Researcher: The target is a META domain-containing protein from Mesonia: MKNIGLVLIVMVFSVFGCKSPKEAVAELQSGKYDIVSINGEEIDDKAQVDINFNTEASRVTGSAGCNKYTASYTVENGMLEVKQAAVTKMSCMFMSIETQFLKAMSQVKSYKYKEDMILLLDENKNVILKGKK

The starting nanobody, numbered sequentially, is: QVQLQESGGGLVQPGGSLRLSCAASGSTISDFSVGWYRQDPGKGRELVALINSDGDTDYAGSVKGRFTISRDNAKNTVYLEMSSLKPEDTAVYYCNAAGFSPGGEFLDFWGQGTQVTVSS

In silico complex, binder last:
């Protein structure tokens, strides 16, 4: 009569697996990441798109391709919202990449770390930005 | 170059209201994004409310519907109207003006802060 105990353990494990206590969310840390993909497409690294997090001031800064940008963010329980950026007003050959980057930043709702990367996700948990240290 | 002076902080009961002011001197801040931030001891400054140079506003979720940011460019001043105050709103509140020079240099100015305490 050991099969009933094993089935209960599997069912309890599956229920706890689905209803696990909330996993500890990695705290957002200050640091610079070079953006390597936007919406699943690798970008030309000559564009030099990056995100520099400053958690002391709840600020992101960097290069968006043609322009420098700065934006405030809010972060709460792993949810990250990047507010409207202030952007310099220059034109260059990377304007299409810049437009895609700034739009993706406005759609960020959460983040996670993977190895030396930060993954920024939209409201549907799609990875919309990948940044590498 | 730009100096920011916060005022209007103090002690208030839960459910009360305060108006914070951020007066700028040295240069105009009409082209800057201006934000109110708050800080608990041992933590970074968190955004509370933001008003961009075009007048668009944004808020932290915890204060949305209770706080209103506004800008008076003629007085070179930004305000934070705080209502329905809660003990959790207790913090030092800082004004920040951020923008870019014509040459593309990032400019970032902070005030010295004003204490808000919500307690019975």
């Amino acid at each position: 009569m050991k099969n009933i105990g094993l089935v209960l353990i599997v069912m309890v494990f599956s229920v706890f697996g689905c209803k696990s206590p909330k996993e500890a969310v990695a705290e957002l840390q200050s640091g610079k990441y070079d953006i390597v993909s936007i919406n699943g497409e690798e970008i030309d690294d000559k564009a030099q798109v990056d995100i520099n997090f400053n958690t002391e001031a709840s600020r992101v800064t960097g290069s968006a391709g043609c322009n420098k940008y700065t934006a405030s963010y809010t972060v709460e329980n792993g949810m990250l919202e990047v507010k409207q950026a202030a952007v310099t007003k220059m034109s260059c050959m990377f304007m299409s990449i810049e437009t895609q980057f700034l739009k993706a930043m406005s759609q960020v709702k959460s983040y996670k770390y993977k190895e030396d990367m930060i993954l920024l996700l939209d409201e549907n948990k799609n990875v919309i930005l990948k940044g590498k240290k | 170059q730009v100096q920011l002076q916060e005022s209007g902080g103090g002690l208030v009961q839960p459910g009360g209201s305060l108006r914070l002011s951020c007066a700028a001197s040295g240069s105009t801040i009409s082209d800057f994004s201006v934000g109110w931030y708050r800080q608990d001891p041992g933590k970074g400054r968190e955004l509370v409310a933001l008003i961009n140079s075009d007048g668009d506003t944004d808020y932290a979720g915890s204060v949305k519907g209770r706080f209103t940011i506004s800008r008076d460019n003629a007085k070179n001043t930004v305000y934070l109207e705080m209502s329905s105050l809660k003990p959790e709103d207790t913090a030092v509140y800082y004004c920040n003006a951020a923008g870019f020079s014509p040459g593309g240099e990032f400019l970032d100015f902070w005030g010295q802060g004003t204490q808000v305490t919500v307690s019975s």

Modeller: All structures and binding effects discussed here are computed predictions, not measurements.

Researcher: What does Phe100 to Tyr, in the binder's CDR3, do?

Modeller: Predicted binding is much weaker. Phe100 nestles among target Lys68, Tyr69, Thr70, Ala86, Val87 and Thr88, whereas the Tyr variant has no reliable pose. The site may lack room or a partner for the added hydroxyl.

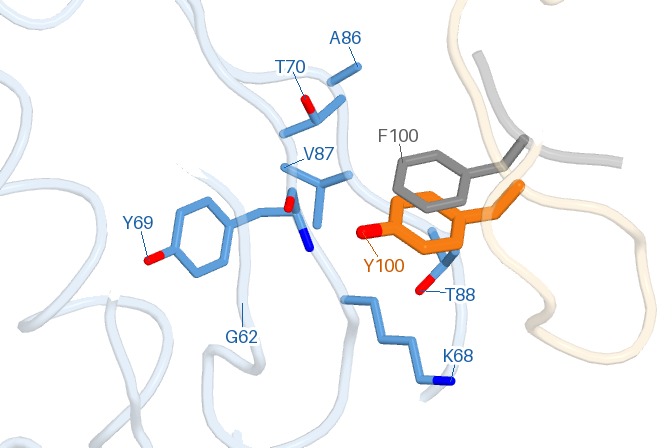
Phe100 to Tyr, with the old side chain gray, the new one orange and target residues, including Lys68, Tyr69 and Thr88, blue. Throughout, dashed lines are the polar contacts of just the one model drawn; some don't hold up in repeat predictions, and the text doesn't count them.

Researcher: And Phe100 to Leu?

Modeller: The calculation strongly disfavors it, and the binder cannot be placed with confidence. Leu is hydrophobic too, so the ring's size and flatness probably matter.

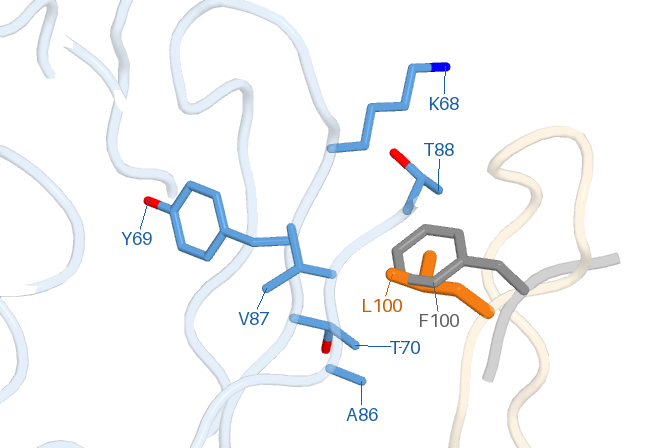
Phe100 to Leu, with target Lys68, Thr70 and Val87.

Researcher: What about Ser33 to Arg in CDR1, Leu50 to Tyr in CDR2, and Ala98 to Gln and Phe106 to Trp in CDR3?

Modeller: Together they are predicted to destabilize the complex greatly. The first three original residues only graze the target, while Phe106 rests on target Thr70. Four larger side chains may crowd the interface, but without a dependable pose no culprit emerges.

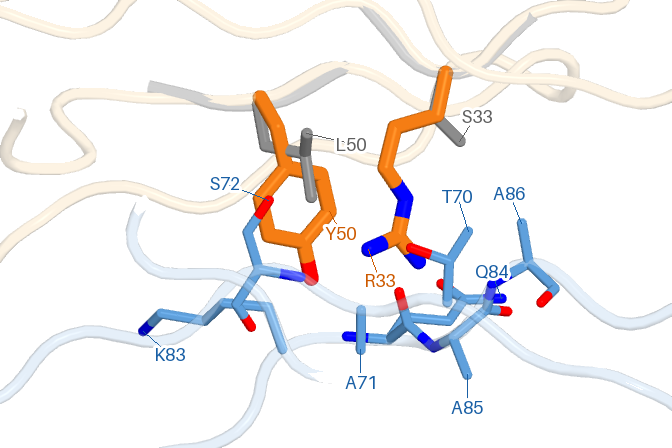
Ser33 to Arg and Leu50 to Tyr, overlaid on the earlier pose, with target Ser72, Lys83 and Ala86.

Researcher: How does Phe106 to Leu fare?

Modeller: Predicted binding is much stronger, and this variant replaces the start as the running best. Leu lies against target Thr70 just as Phe did, so the contacts don't explain the gain. A smaller aliphatic group may fit more easily against that strand.

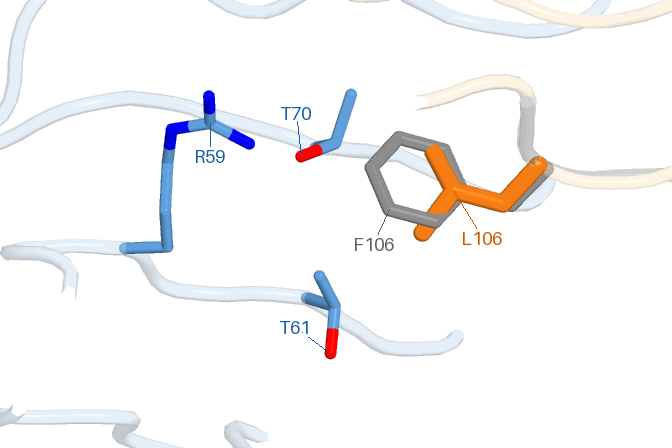
Phe106 to Leu, with target Arg59, Thr61 and Thr70.

Researcher: Keeping Leu106, what about Asp58 to Tyr in CDR2?

Modeller: It is expected to reduce affinity sharply. Asp58 leans on target Lys83 and forms a salt bridge with it. Neutral Tyr cannot supply that charge pairing, which may be why no convincing pose remains.

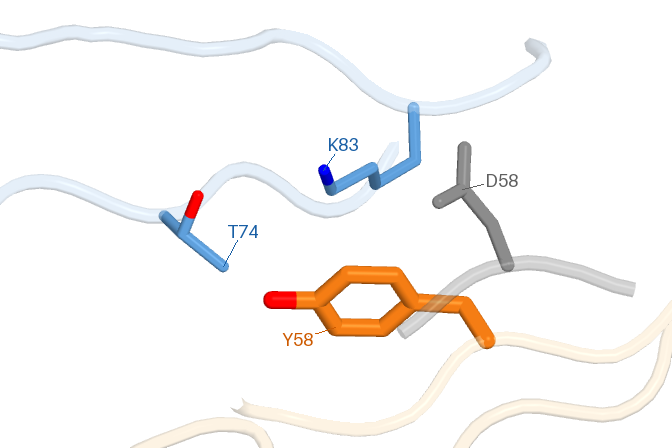
Asp58 to Tyr, with target Thr74 and Lys83.

Researcher: And Gly104 to Pro in CDR3?

Modeller: The calculation heavily disfavors it. The Gly104 backbone hydrogen-bonds to target Lys68, while Pro merely presses against that residue. Proline's restricted backbone probably cannot hold the loop shape this bond needs.

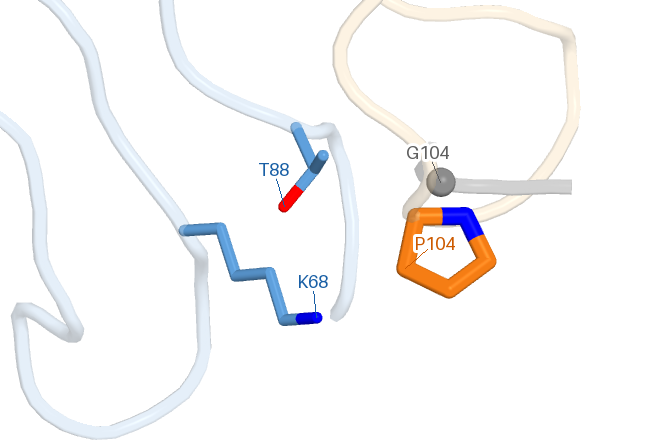
Gly104 to Pro, with target Lys68 and Thr88.

Researcher: What happens with Leu50 to Phe and Tyr59 to Phe in CDR2, plus Phe100 to Ser and Asp108 to Thr in CDR3?

Modeller: Predicted binding is far weaker, with no trustworthy pose. The variant gives up both the Phe100 ring and Asp108's salt bridge to target Arg59. Either loss could matter, but their effects aren't separated here.

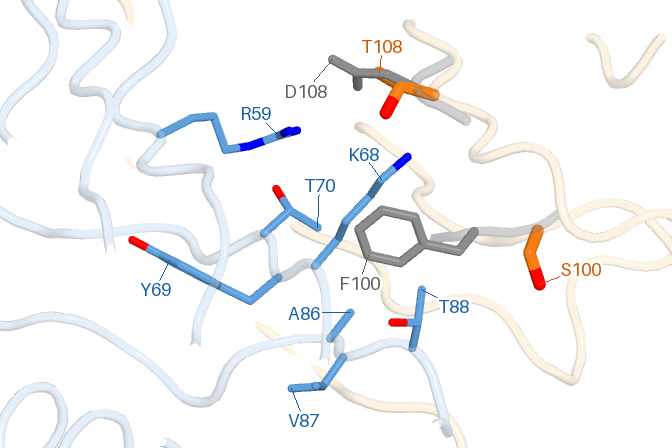
Phe100 to Ser and Asp108 to Thr, overlaid on the earlier pose, with target Arg59, Tyr69 and Thr88.

Researcher: And Ser33 to Thr, Leu50 to Gly, Leu106 to Ile and Asp108 to Tyr?

Modeller: This set is predicted to destabilize the complex severely, leaving its geometry uncertain. The charge facing target Arg59 disappears again, and the side chain on target Thr70 changes its branching. No single substitution can be blamed.

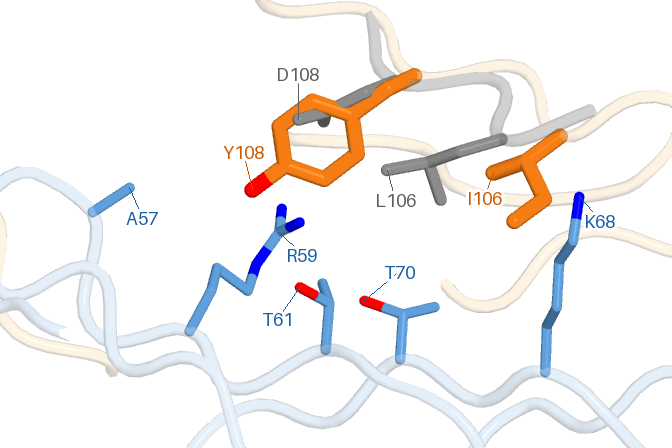
Leu106 to Ile and Asp108 to Tyr, overlaid on the earlier pose, with target Arg59, Thr61 and Thr70.

Researcher: What does Ser33 to Trp do alone?

Modeller: It is expected to enhance affinity, and joins Leu106 in the running best. Ser scarcely reaches target Ala86, whereas Trp covers target Gln84, Ala85 and Ala86. The broad indole likely buries more of this loop. Binder framework residue Trp110 also gains contact with target Ala57.

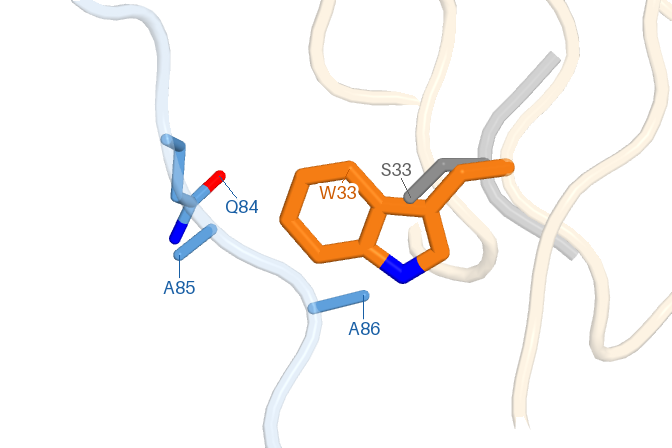
Ser33 to Trp, with target Gln84, Ala85 and Ala86.

Researcher: What about Asn52 to Phe, Asp58 to Asn and Tyr59 to Val in CDR2, with Phe100 to Trp?

Modeller: The calculation strongly disfavors them and settles on no clear pose. They remove the amide that hydrogen-bonds to target Gln84 and the charge paired with target Lys83, while enlarging the ring at binder position 100. Any of these could contribute.

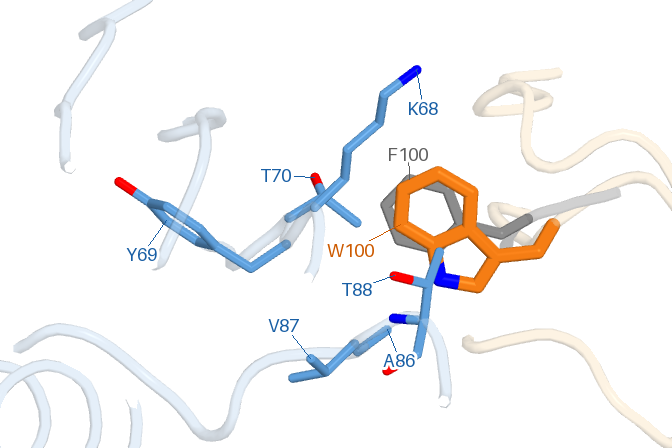
Phe100 to Trp, overlaid on the earlier pose, with target Lys68, Tyr69 and Val87.

Researcher: And Tyr59 to Phe by itself?

Modeller: Predicted binding is essentially unchanged, so the running best keeps Tyr. Tyr59 only brushes target Lys83, and Phe hydrogen-bonds to it through the backbone. The hydroxyl seems to matter little.

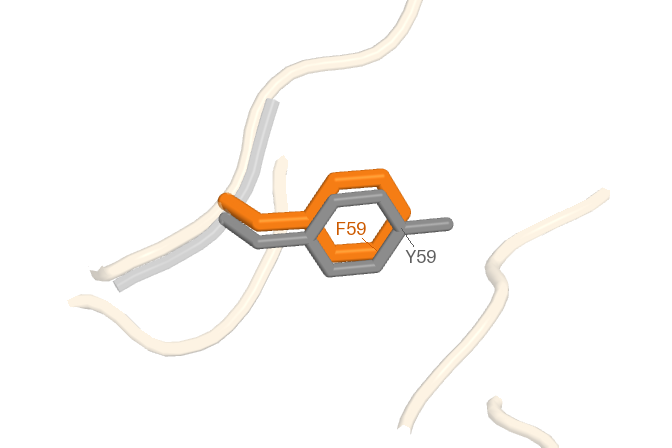
Tyr59 to Phe, with no target residue near enough to draw.

Researcher: How about Trp33 to Ile, Asn52 to Tyr, Asp58 to Thr and, in CDR3, Glu105 to Trp?

Modeller: They are expected to reduce affinity greatly. The binder shifts, with Tyr52 reaching target Val87 and Lys89, while Ile33 and Thr58 make only glancing contact and position 105 still has no steady partner. The salt bridge to target Lys83 goes, as do framework hydrogen bonds from Tyr37 to target Ser72 and from Arg45 to target Glu56 and Ser58. New contacts, including a salt bridge from binder Asp54 to target Lys89, apparently cannot compensate.

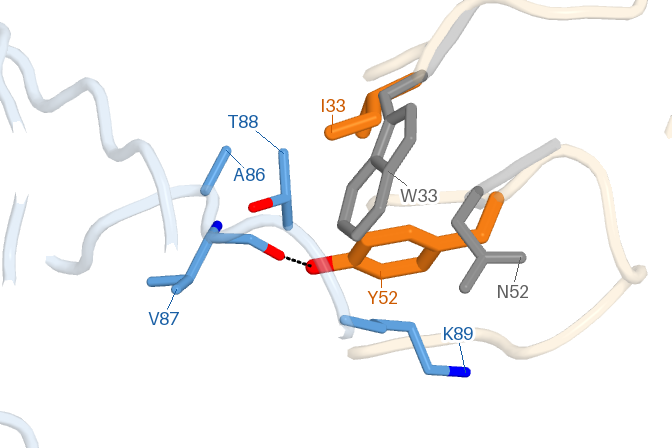
Trp33 to Ile and Asn52 to Tyr, with the old binder overlaid on the new pose beside target Val87 and Lys89.

Researcher: What does Phe100 to Val give?

Modeller: Much weaker predicted binding. Of the ring's target partners, Val keeps only Thr88, and binder Gly104 loses its bond to target Lys68. Binder Leu106 picks up target Lys68, Tyr69 and Thr88, but seems a poor stand-in for the ring.

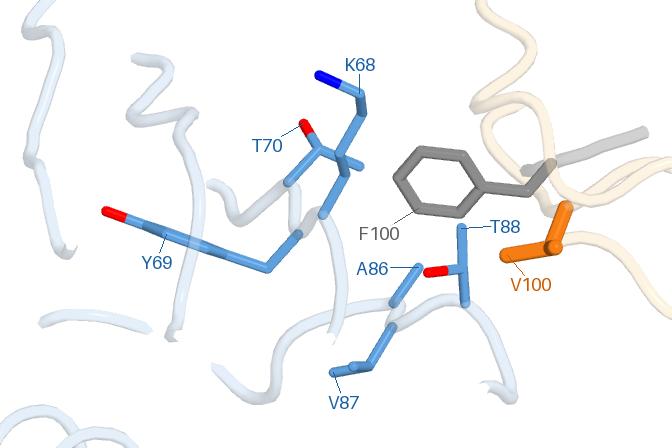
Phe100 to Val, with target Lys68, Tyr69 and Thr88.

Researcher: And Asp108 to Asn?

Modeller: It is predicted to destabilize the complex markedly, and no reliable pose is found. Asn is about the size of Asp but neutral, which points to the charge pairing with target Arg59 as the important feature.

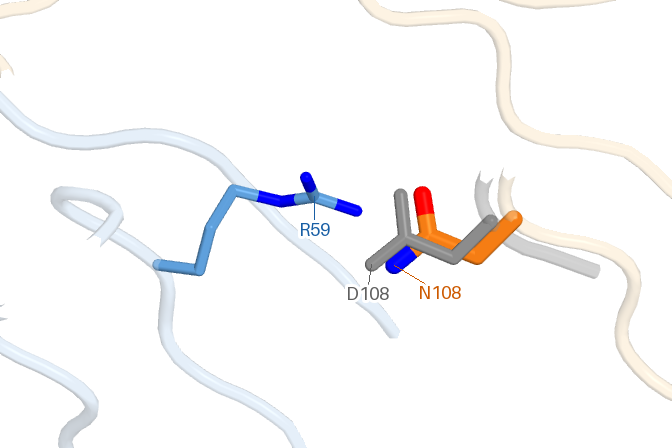
Asp108 to Asn, overlaid on the earlier pose, with target Arg59.

Researcher: What about Phe100 to Ile?

Modeller: It is strongly disfavored by the calculation. Ile retains target Val87 and Thr88 but loses the strand from Lys68 to Thr70. Binder Gly104 again loses its hydrogen bond, although binder Tyr37 gains one to target Arg59. A branched side chain seems unable to span both strand and loop.

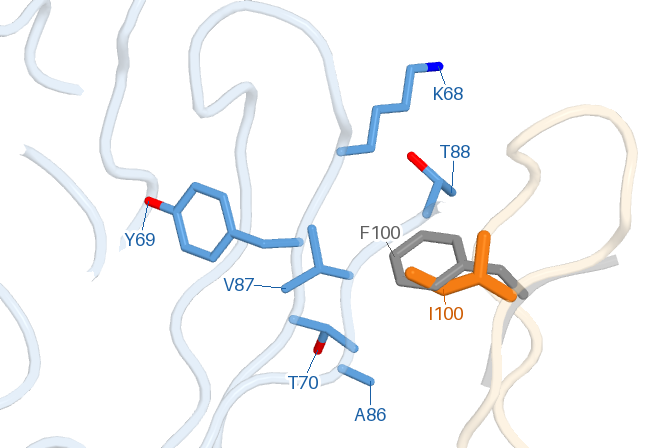
Phe100 to Ile, with target Lys68, Val87 and Thr88.

Researcher: And Val34 to Met in CDR1, with Ala98 to Val, Gly103 to Ser and Glu105 to Asp in CDR3?

Modeller: Predicted binding is stronger, and all four enter the running best. Ala98 only skimmed target Arg59, whereas Val sits against target Thr70. Asp105 now grazes target Lys68, and positions 34 and 103 still lack steady contact. Binder Leu50 settles onto target Ser72 and Lys83, and binder Tyr37 hydrogen-bonds to target Arg59. Val may fill a small gap, but the gain belongs to the set.

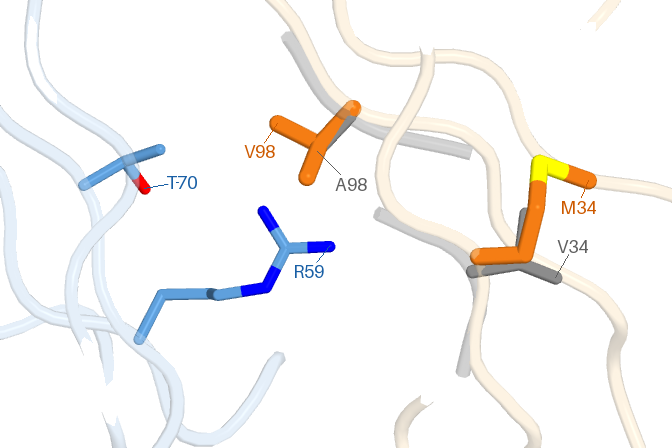
Ala98 to Val and Val34 to Met, with target Arg59 and Thr70.

Researcher: What follows from Leu50 to Phe, Asp58 to Met, Val98 to Phe and Phe100 to Thr?

Modeller: They are expected to reduce affinity substantially. In a shifted pose, Phe98 takes over the target strand that Phe100 covered, and Thr100 keeps only target Lys68 and Thr88. Phe50 and Met58 leave target Lys83 for the loop around Ala86, so the salt bridge goes. Binder Trp33 loses target Gln84 and Ala85, and binder Tyr37 its bond to target Ser72. The redistributed bulk probably pushes the interface out of register.

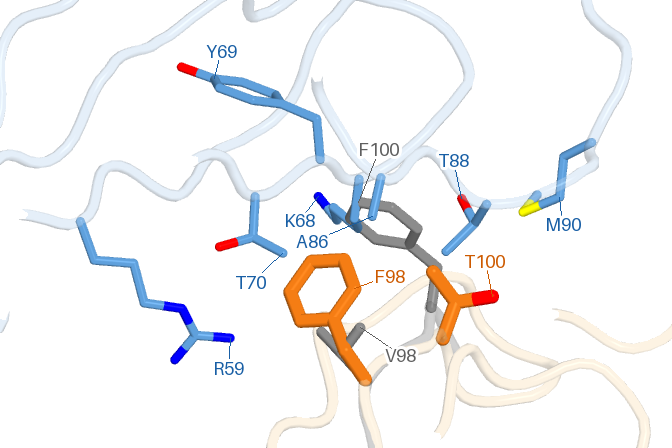
Phe100 to Thr and Val98 to Phe, with the old binder overlaid on the new pose beside target Lys68, Thr70 and Thr88.

Researcher: And Asn52 to Val, Asp58 to Ser, Phe100 to Tyr and Asp108 to Glu?

Modeller: Predicted binding is far weaker, with no credible pose. Glu keeps the charge for target Arg59, but the original partners of target Gln84 and Lys83 are gone, and Tyr100 was already disfavored alone. Glu itself therefore cannot be judged.

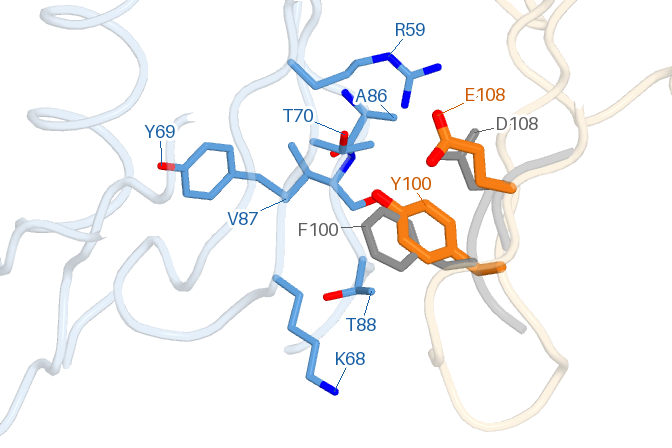
Phe100 to Tyr and Asp108 to Glu, overlaid on the earlier pose, with target Arg59, Tyr69 and Thr88.

Researcher: Which design is best overall?

Modeller: The one combining Ser33 to Trp, Val34 to Met, Ala98 to Val, Gly103 to Ser, Glu105 to Asp and Phe106 to Leu. It has a confidently modelled interface and much stronger predicted binding than the start: QVQLQESGGGLVQPGGSLRLSCAASGSTISDFWMGWYRQDPGKGRELVALINSDGDTDYAGSVKGRFTISRDNAKNTVYLEMSSLKPEDTAVYYCNAVGFSPSGDLLDFWGQGTQVTVSS

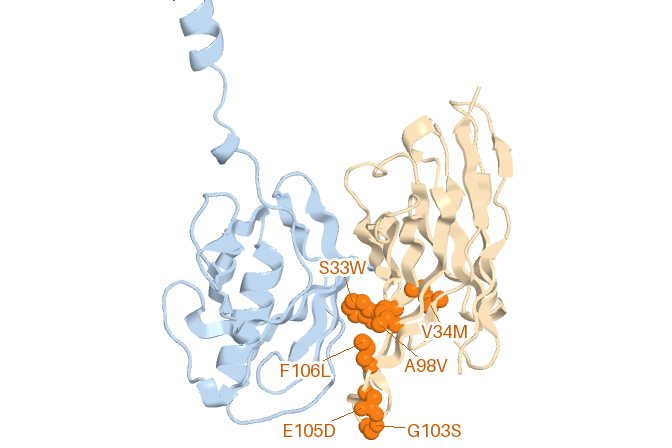
The final complex, with the target pale blue, the binder pale orange and side chains that differ from the start as orange spheres.

Researcher: So what does this target want from a binder?

Modeller: The predictions favor Phe at binder position 100, spanning the target's Lys68 to Thr70 strand and Ala86 to Thr88 loop, with Gly104 bonding to target Lys68. They favor Asp58 and Asp108 as acidic partners for target Lys83 and Arg59, a broad Trp33 over target Gln84 to Ala86, and Leu rather than Phe at 106 against target Thr70. Val98 is supported only as part of a group.

The favored pose also keeps binder Asn52's bond to target Gln84, the packing of binder Leu47 and Leu50, and the framework hydrogen bonds of Tyr37 and Arg45. The predictions argue against Tyr, Leu, Val or Ile at 100, Pro at 104, removing either of the two paired acids, and combinations that replace several established contacts at once.